# Tuning a minibinder against a YaeF/Yiix amidase

The target is a permuted papain-like amidase of the YaeF/Yiix C92 family, from Alcaligenaceae.

Target sequence: MALSKPPVAAQIAEKLAPGDLIFRSGTAYESYVIKRLSGSAFSHIGLVVQGAPEVEIIHATTDDDPARLNQVIRSPLAEFVSPELATHWAVYRLSSLASHERAALVEAVEHSLGLPFSLRASETDGARYCTTIIRDGLPSALQQQLKPRFTSYPGFRGELLFPEAFFALPALELIHTSD

Starting binder sequence: SYDRPRRKLRRIIADFKREARRHSSEADVLDAADDFLDRIVAVDEEMDAEFGASDENIRVVIEELAFL

Here is the predicted structure of the unmutated complex.
Amino acid sequence: MALSKPPVAAQIAEKLAPGDLIFRSGTAYESYVIKRLSGSAFSHIGLVVQGAPEVEIIHATTDDDPARLNQVIRSPLAEFVSPELATHWAVYRLSSLASHERAALVEAVEHSLGLPFSLRASETDGARYCTTIIRDGLPSALQQQLKPRFTSYPGFRGELLFPEAFFALPALELIHTSD
Amino acid sequence: SYDRPRRKLRRIIADFKREARRHSSEADVLDAADDFLDRIVAVDEEMDAEFGASDENIRVVIEELAFL
């Protein structure tokens, strides 16, 4: 073989654009709990906020980066999809969003950087986890199409918005899948 | 006191982590997650029975699940 294979992230970076949704089936212990609670193939979602050559994802996470626990972080694509963190992943595009709506989504998600992760609302903030930071940046008509699910398990009790809910949105175009 | 329920929750978390690290198929790890969830429910029910249902019982579960 004349050349080594490039990392998968480099191979697909030119396909990705700000506003793209990236889904992941994670390897963390909580990822399996989320997949079981939701019945979904994916446990995590992030937003592409920077395109090639340095594709970056913003996402609310508990432990992707030990230096930045339980907060909204900015991750290079290669880290987000690394085999240590992902068993499989896929990128989708909301083709129905106008360019100003896509820009507003990116801006809203960027404004959440560094804010704390929480499955529970507080007196001052709504719950903040991987799906909610993206939902809150969408046009209200699309937000209303995202259906939370009620779970009664202790510690997870209440309405949770799972990554699976995004597949109900119209004009969701597959850009890339790792399988 | 909540010492016994907290010890049970920590053991349940440790057991799940051990099962997830075993070289099992994803289906097997998902089955372990089912067992984990069932065992958490059982501890919650034990606390309700022993102390009466309250927000404190819920807070204990949430605090211990932070170690997952």

Every structure and binding outcome here is a computed prediction, not a measurement.

## Arg21Val

Problem: Arg21, in the binder's first helix, lies against target Tyr29 and hydrogen-bonds to it. True or false: Arg21Val would boost affinity.

Solution: False; predicted affinity drops sharply. The candidate has no reliable placement on the target, perhaps because valine lacks arginine's reach and hydrogen-bonding groups. The starting design remains the current lead.

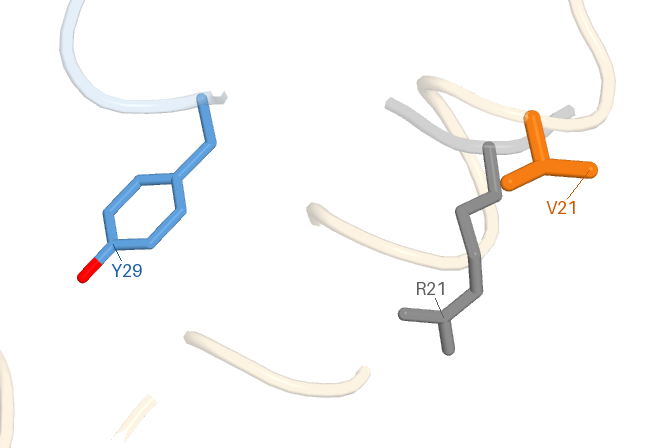
Arg21Val beside target Tyr29, with the old side chain gray, the new one orange and the target blue. Here and below, any dashes link polar atoms that lie close in one sampled model; some don't hold up in repeat predictions, and the text doesn't count them.

## Leu65Val

Problem: Leu65, in the binder's third helix, rests on Phe156 in a target loop. Would Leu65Val compromise the binder's hold?

Solution: Yes, the predicted hold weakens, so leucine stays. The binder's position becomes uncertain; the shorter valine may fail to reach the aromatic ring.

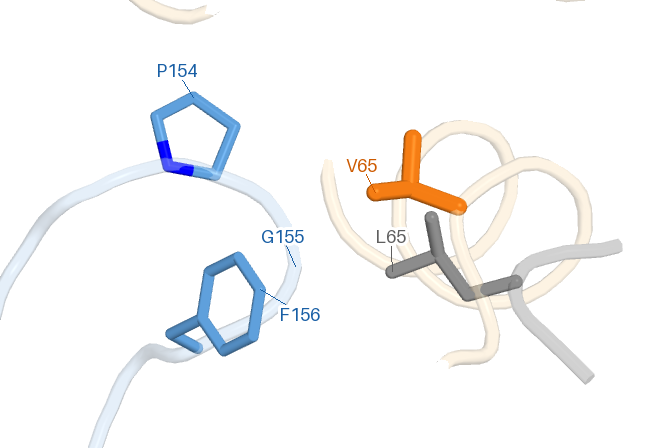
Leu65Val with target Pro154, Gly155 and Phe156.

## Ile40Leu

Problem: Ile40, in the binder's second helix, touches target Pro154. Does Ile40Leu improve binding, or is it a liability?

Solution: It greatly improves predicted binding, and this candidate becomes the current lead. Leucine touches the same proline while binder Val41 loses it, so contacts alone do not explain the gain. Leucine's greater preference for helices may contribute.

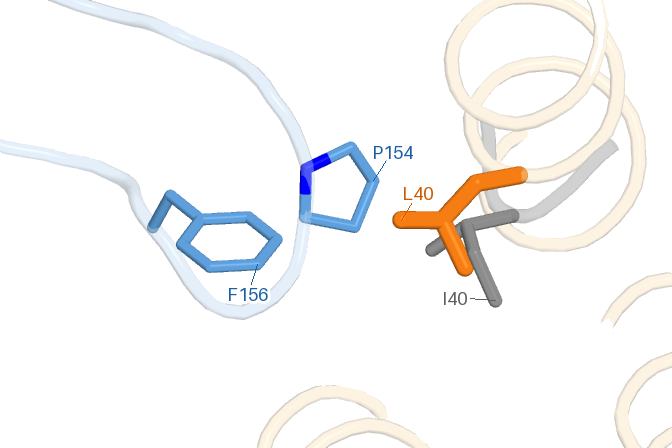
Ile40Leu with target Pro154 and Phe156.

## Glu26Tyr/Leu37Ile

Problem: In the second helix, binder Glu26 touches target Tyr32 and forms a salt bridge with target Lys35. Binder Leu37 nestles among the target's Val33, Arg36, Leu37 and Tyr153. Is Glu26Tyr/Leu37Ile bad news for binding?

Solution: Yes, predicted binding suffers badly, and no convincing complex forms. Either the lost charge or isoleucine's different branching could be responsible. Neither replacement is kept.

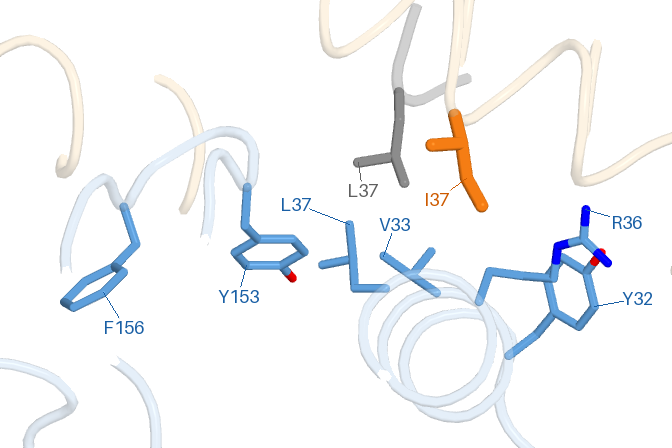
Leu37Ile with target Tyr32, Val33, Arg36, Leu37, Tyr153 and Phe156.

## Leu40Phe/Val61Met

Problem: Binder Leu40 and Val61, on the second and third helices, both meet target Pro154. True or false: Leu40Phe/Val61Met would raise affinity.

Solution: False; computed affinity falls steeply, and the current lead stands. Met61 still reaches the proline, but Phe40 makes no lasting target contact. Binder Asp31 gains a salt bridge to target Arg36, while binder Glu26 slips off target Tyr32. Together, the larger side chains may crowd the helices and shift the fit.

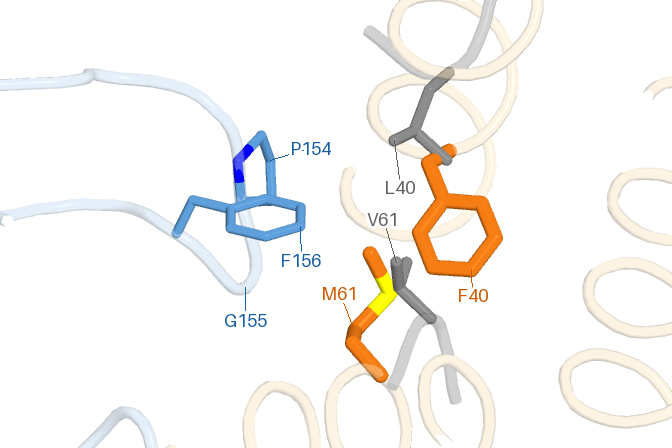
Leu40Phe/Val61Met with target Pro154, Gly155 and Phe156.

## Ile58Glu

Problem: Ile58, in the binder's third helix, has no consistent partner on the target. Would Ile58Glu loosen the binder's hold?

Solution: Unlikely; the predicted hold tightens, making this the current lead. Glu58 forms salt bridges with target Arg120 and Arg157 and hydrogen-bonds to the backbone of target Gly155. Binder Asp44 also regains a bridge to Arg157, and binder Ile62 reaches Gly155. Removing an oily side chain from these polar surroundings may matter as much as the new bonds.

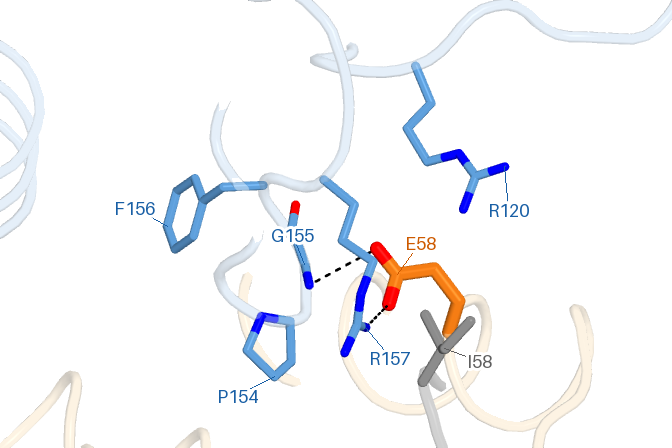
Ile58Glu with target Arg120, Gly155 and Arg157.

## Leu40Ser

Problem: Binder Leu40 now lies against target Pro154 and Phe156. Is Leu40Ser an improvement or a liability?

Solution: It is a severe liability in the prediction, so leucine stays. No dependable bound arrangement emerges. Small, polar serine probably leaves a gap in the hydrophobic packing and may weaken the helix.

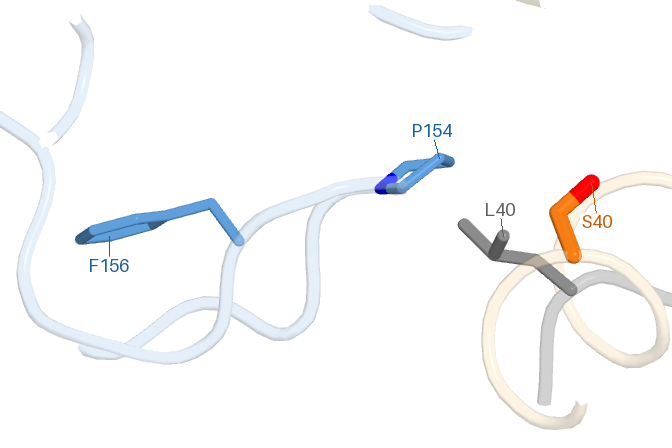
Leu40Ser with target Pro154 and Phe156.

## Glu58Gln

Problem: Binder Glu58 pairs with target Arg120 and Arg157 and bonds to the Gly155 backbone. Is Glu58Gln bad news for binding?

Solution: No, predicted binding is about the same, and the current lead keeps glutamate. Gln58 gives up the salt bridges but hydrogen-bonds to target Arg157 and the Gly155 backbone. A negative charge seems dispensable here.

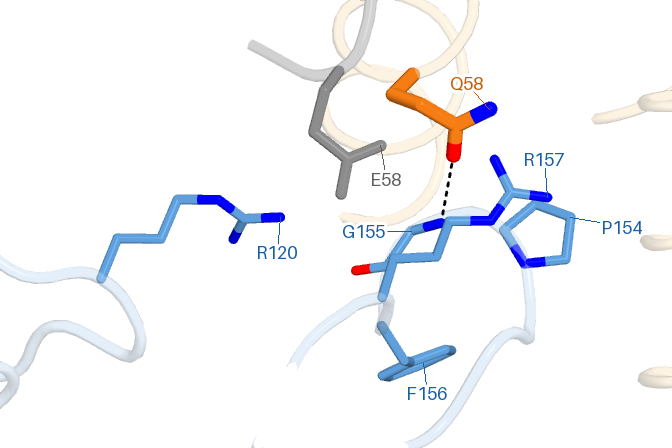
Glu58Gln with target Arg120, Gly155 and Arg157.

## Asp44His

Problem: Asp44, in the binder's second helix, touches target Pro154 and forms a salt bridge with target Arg157. True or false: Asp44His would boost affinity.

Solution: False; modelled affinity stays roughly level, and aspartate remains. His44 keeps the proline contact without the bridge. Binder Leu40 loses that proline, binder Glu58 gains it, and binder Leu37 reaches target Phe156. These shifts may cancel out, or the bridge may simply contribute little.

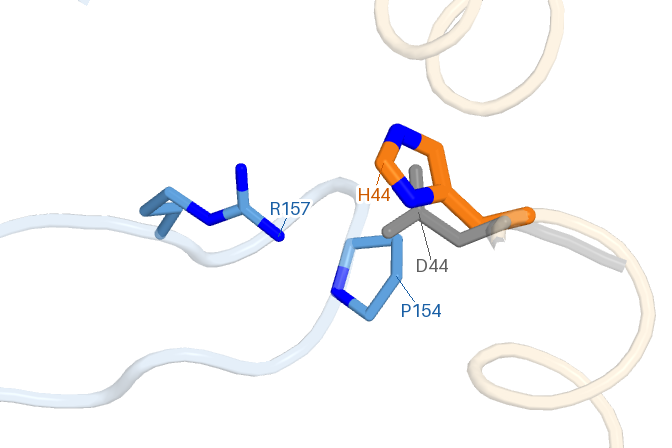
Asp44His with target Pro154 and Arg157.

## Leu37Glu

Problem: Binder Leu37 sits against the target's Arg36, Leu37 and Tyr153. Would Leu37Glu compromise the hold?

Solution: Yes, the expected hold is far weaker, and the replacement is dropped. The binder finds no clear seat on the target. Despite the nearby arginine, burying a charge among mostly hydrophobic neighbours probably costs too much.

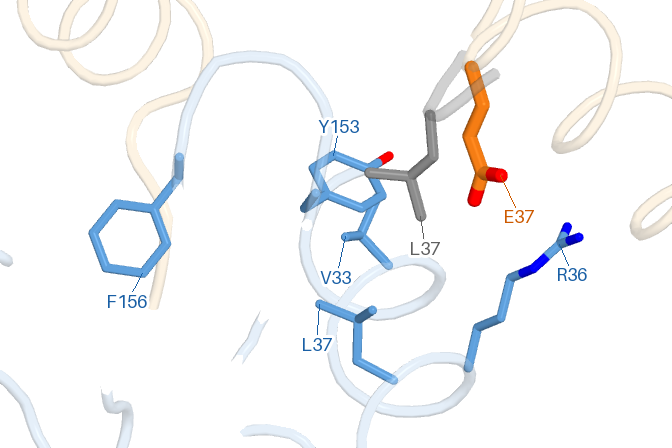
Leu37Glu with target Val33, Arg36, Leu37, Tyr153 and Phe156.

## Phe16Tyr/Lys17Arg

Problem: In the first helix, binder Phe16 touches target Tyr29 and Val33, and binder Lys17 leans on the same tyrosine. Does Phe16Tyr/Lys17Arg improve binding, or is it a liability?

Solution: It is a predicted liability, so the current lead is unchanged. Both new residues keep those contacts, and Tyr16 adds a hydrogen bond to the backbone of target Tyr29. However, binder Arg21 loses both its packing and its hydrogen bond with that tyrosine, which may outweigh the addition.

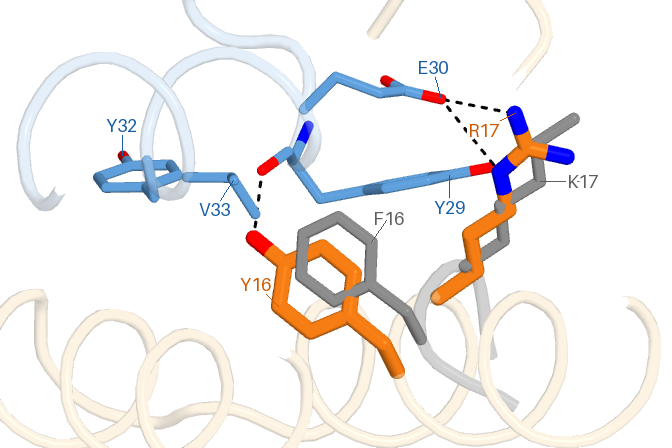
Phe16Tyr/Lys17Arg with target Tyr29, Glu30, Tyr32 and Val33.

## Leu37Trp

Problem: Binder Leu37 spans Arg36 and Leu37 on a target helix and Tyr153 on a target loop. Is Leu37Trp bad news for binding?

Solution: Yes, computed binding suffers greatly, and leucine stays. Tryptophan keeps those neighbours, adds target Val33 and Phe156, and hydrogen-bonds to the Val33 backbone. Yet binder Ala33 loses target Tyr32, and binder Leu65 loses target Gly155. The bulky ring may gain its contacts by disturbing the surrounding fit.

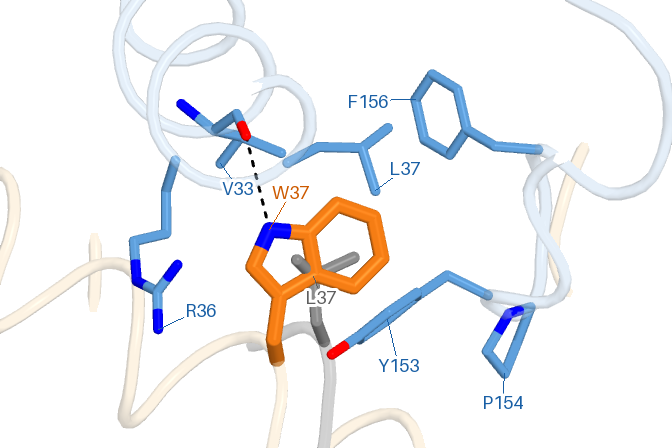
Leu37Trp with target Val33, Arg36, Leu37, Tyr153 and Phe156.

## Ala20Val/Val29Lys

Problem: Binder Ala20, in the first helix, touches target Tyr29, while binder Val29, in the second, touches target Tyr32. True or false: Ala20Val/Val29Lys would increase affinity.

Solution: True; predicted affinity rises substantially, and this candidate becomes the current lead. Val20 reaches both tyrosines, Lys29 lies along target Tyr32, and binder Glu26 gains a hydrogen bond to that residue. Binder Leu30 and Leu37 also pick up target Lys35 and Phe156, respectively. Snugger packing around the tyrosines is a plausible cause, though neither replacement can be credited alone.

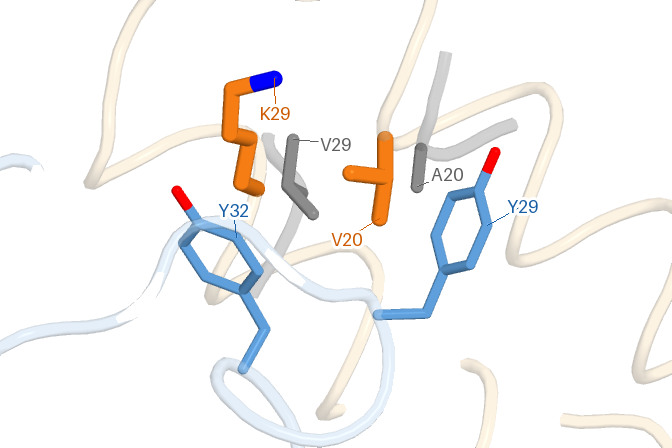
Ala20Val/Val29Lys with target Tyr29 and Tyr32.

## Lys17Gln

Problem: Lys17, in the binder's first helix, rests against target Tyr29. Would Lys17Gln weaken the hold?

Solution: Unlikely; the modelled hold stays about the same, and lysine is retained. Gln17 touches the same ring, suggesting that the charge matters little.

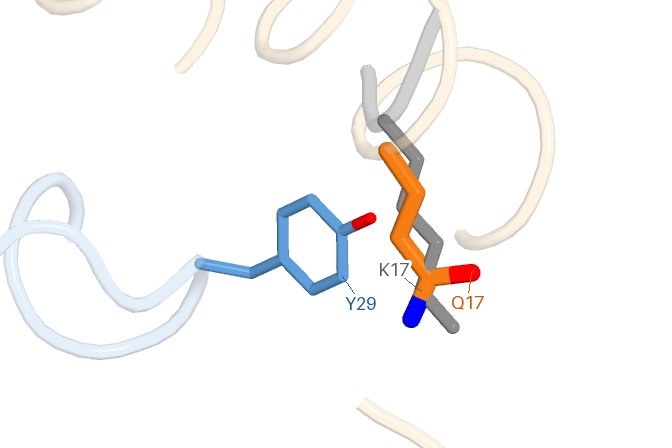
Lys17Gln with target Tyr29.

## Glu58Gly

Problem: In the current lead, binder Glu58 packs and pairs with target Arg157 and hydrogen-bonds to the target's Gly155 backbone. Does Glu58Gly help binding or hurt it?

Solution: Neither; it is predicted to be about neutral, and glutamate stays. Glycine makes no persistent target contact, so these polar bonds appear optional. The earlier gain at this position may owe more to removing isoleucine.

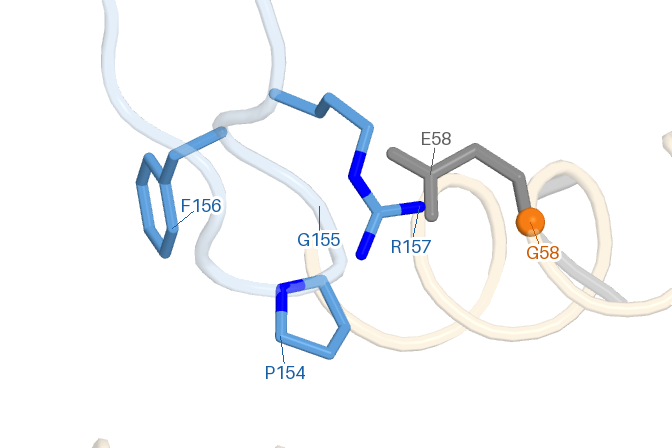
Glu58Gly with target Pro154, Gly155, Phe156 and Arg157.

## Val20Ile/Lys29Tyr

Problem: Binder Val20 touches target Tyr29 and Tyr32, and binder Lys29 touches the latter. Is Val20Ile/Lys29Tyr bad news for binding?

Solution: Yes, predicted binding is much poorer, and the pair is discarded. Both positions keep their partners, but binder Arg21 stops packing against target Tyr29, and binder Glu26 loses its packing and hydrogen bond with target Tyr32. The combined bulk probably displaces these neighbours.

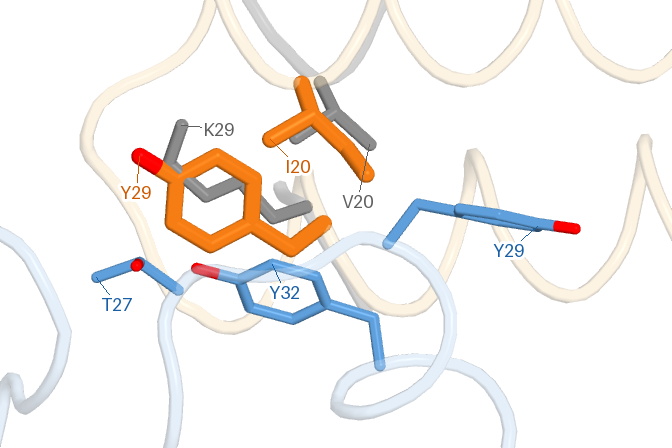
Val20Ile/Lys29Tyr with target Thr27, Tyr29 and Tyr32.

## Leu37Pro

Problem: Binder Leu37, midway along the second helix, now contacts the target's Arg36, Leu37, Tyr153 and Phe156. True or false: Leu37Pro would boost affinity.

Solution: False; expected affinity plunges, and the current lead stands. Of those partners, proline keeps only Tyr153. It probably underfills the site and, lacking a backbone amide hydrogen, distorts the helix.

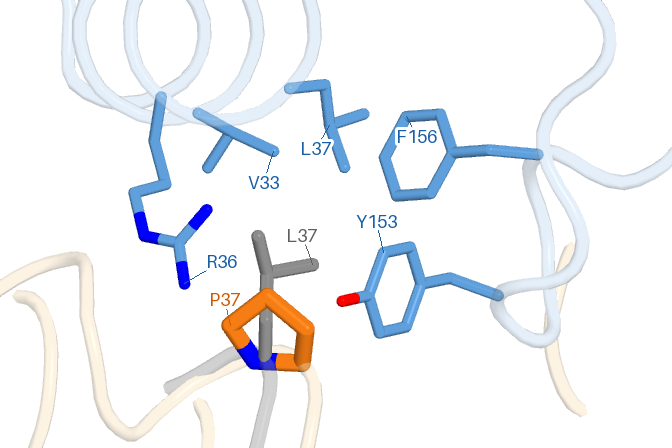
Leu37Pro with target Val33, Arg36, Leu37, Tyr153 and Phe156.

## What this target wants from a binder

The best design overall carries Ala20Val/Val29Lys/Ile40Leu/Ile58Glu. It is predicted to bind far better than the start, and its interface is modelled with confidence.

Final binder sequence: SYDRPRRKLRRIIADFKREVRRHSSEADKLDAADDFLDRLVAVDEEMDAEFGASDENERVVIEELAFL

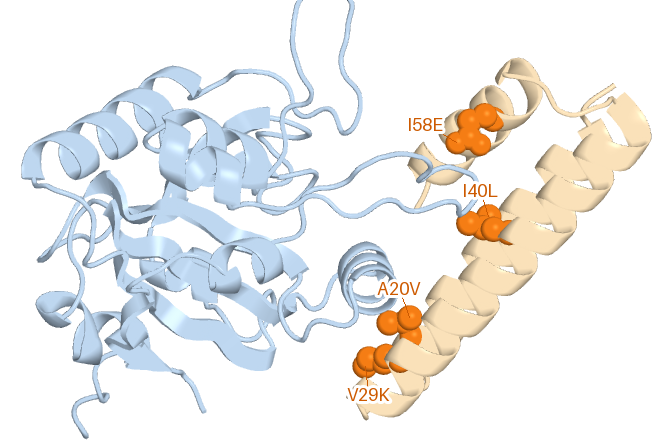
The final complex, with the target pale blue, the binder pale orange and side chains that differ from the start as orange spheres.

Around target Tyr29 and Tyr32, the predictions favor close but uncrowded packing. The binder supplies it with Phe16 and the Val20 and Lys29 pair, backed by hydrogen bonds from Arg21 and Glu26. Binder position 17 accepts lysine or glutamine. Binder Glu26 and Asp34 form salt bridges with target Lys35 and Arg36, though neither bridge is tested in isolation.

Where that target helix meets the loop from Tyr153 to Phe156, the predictions favor leucine at binder positions 37, 40 and 65. Leu37 is central, with glutamate, tryptophan and proline all faring far worse. Leu40 beats isoleucine and serine despite having no stable target contact in the final model, so it may act partly by supporting the binder's fold. Leu65 does better than the shorter valine.

Near target Arg157, the predictions are more permissive. Binder position 44 accepts aspartate or histidine, and position 58 accepts glutamate, glutamine or glycine, with isoleucine less favored.

Overall, the predictions argue against shortening binder Arg21 to valine, putting polar or helix-breaking residues in the hydrophobic center, and adding bulk that gains local contacts at the expense of established ones nearby.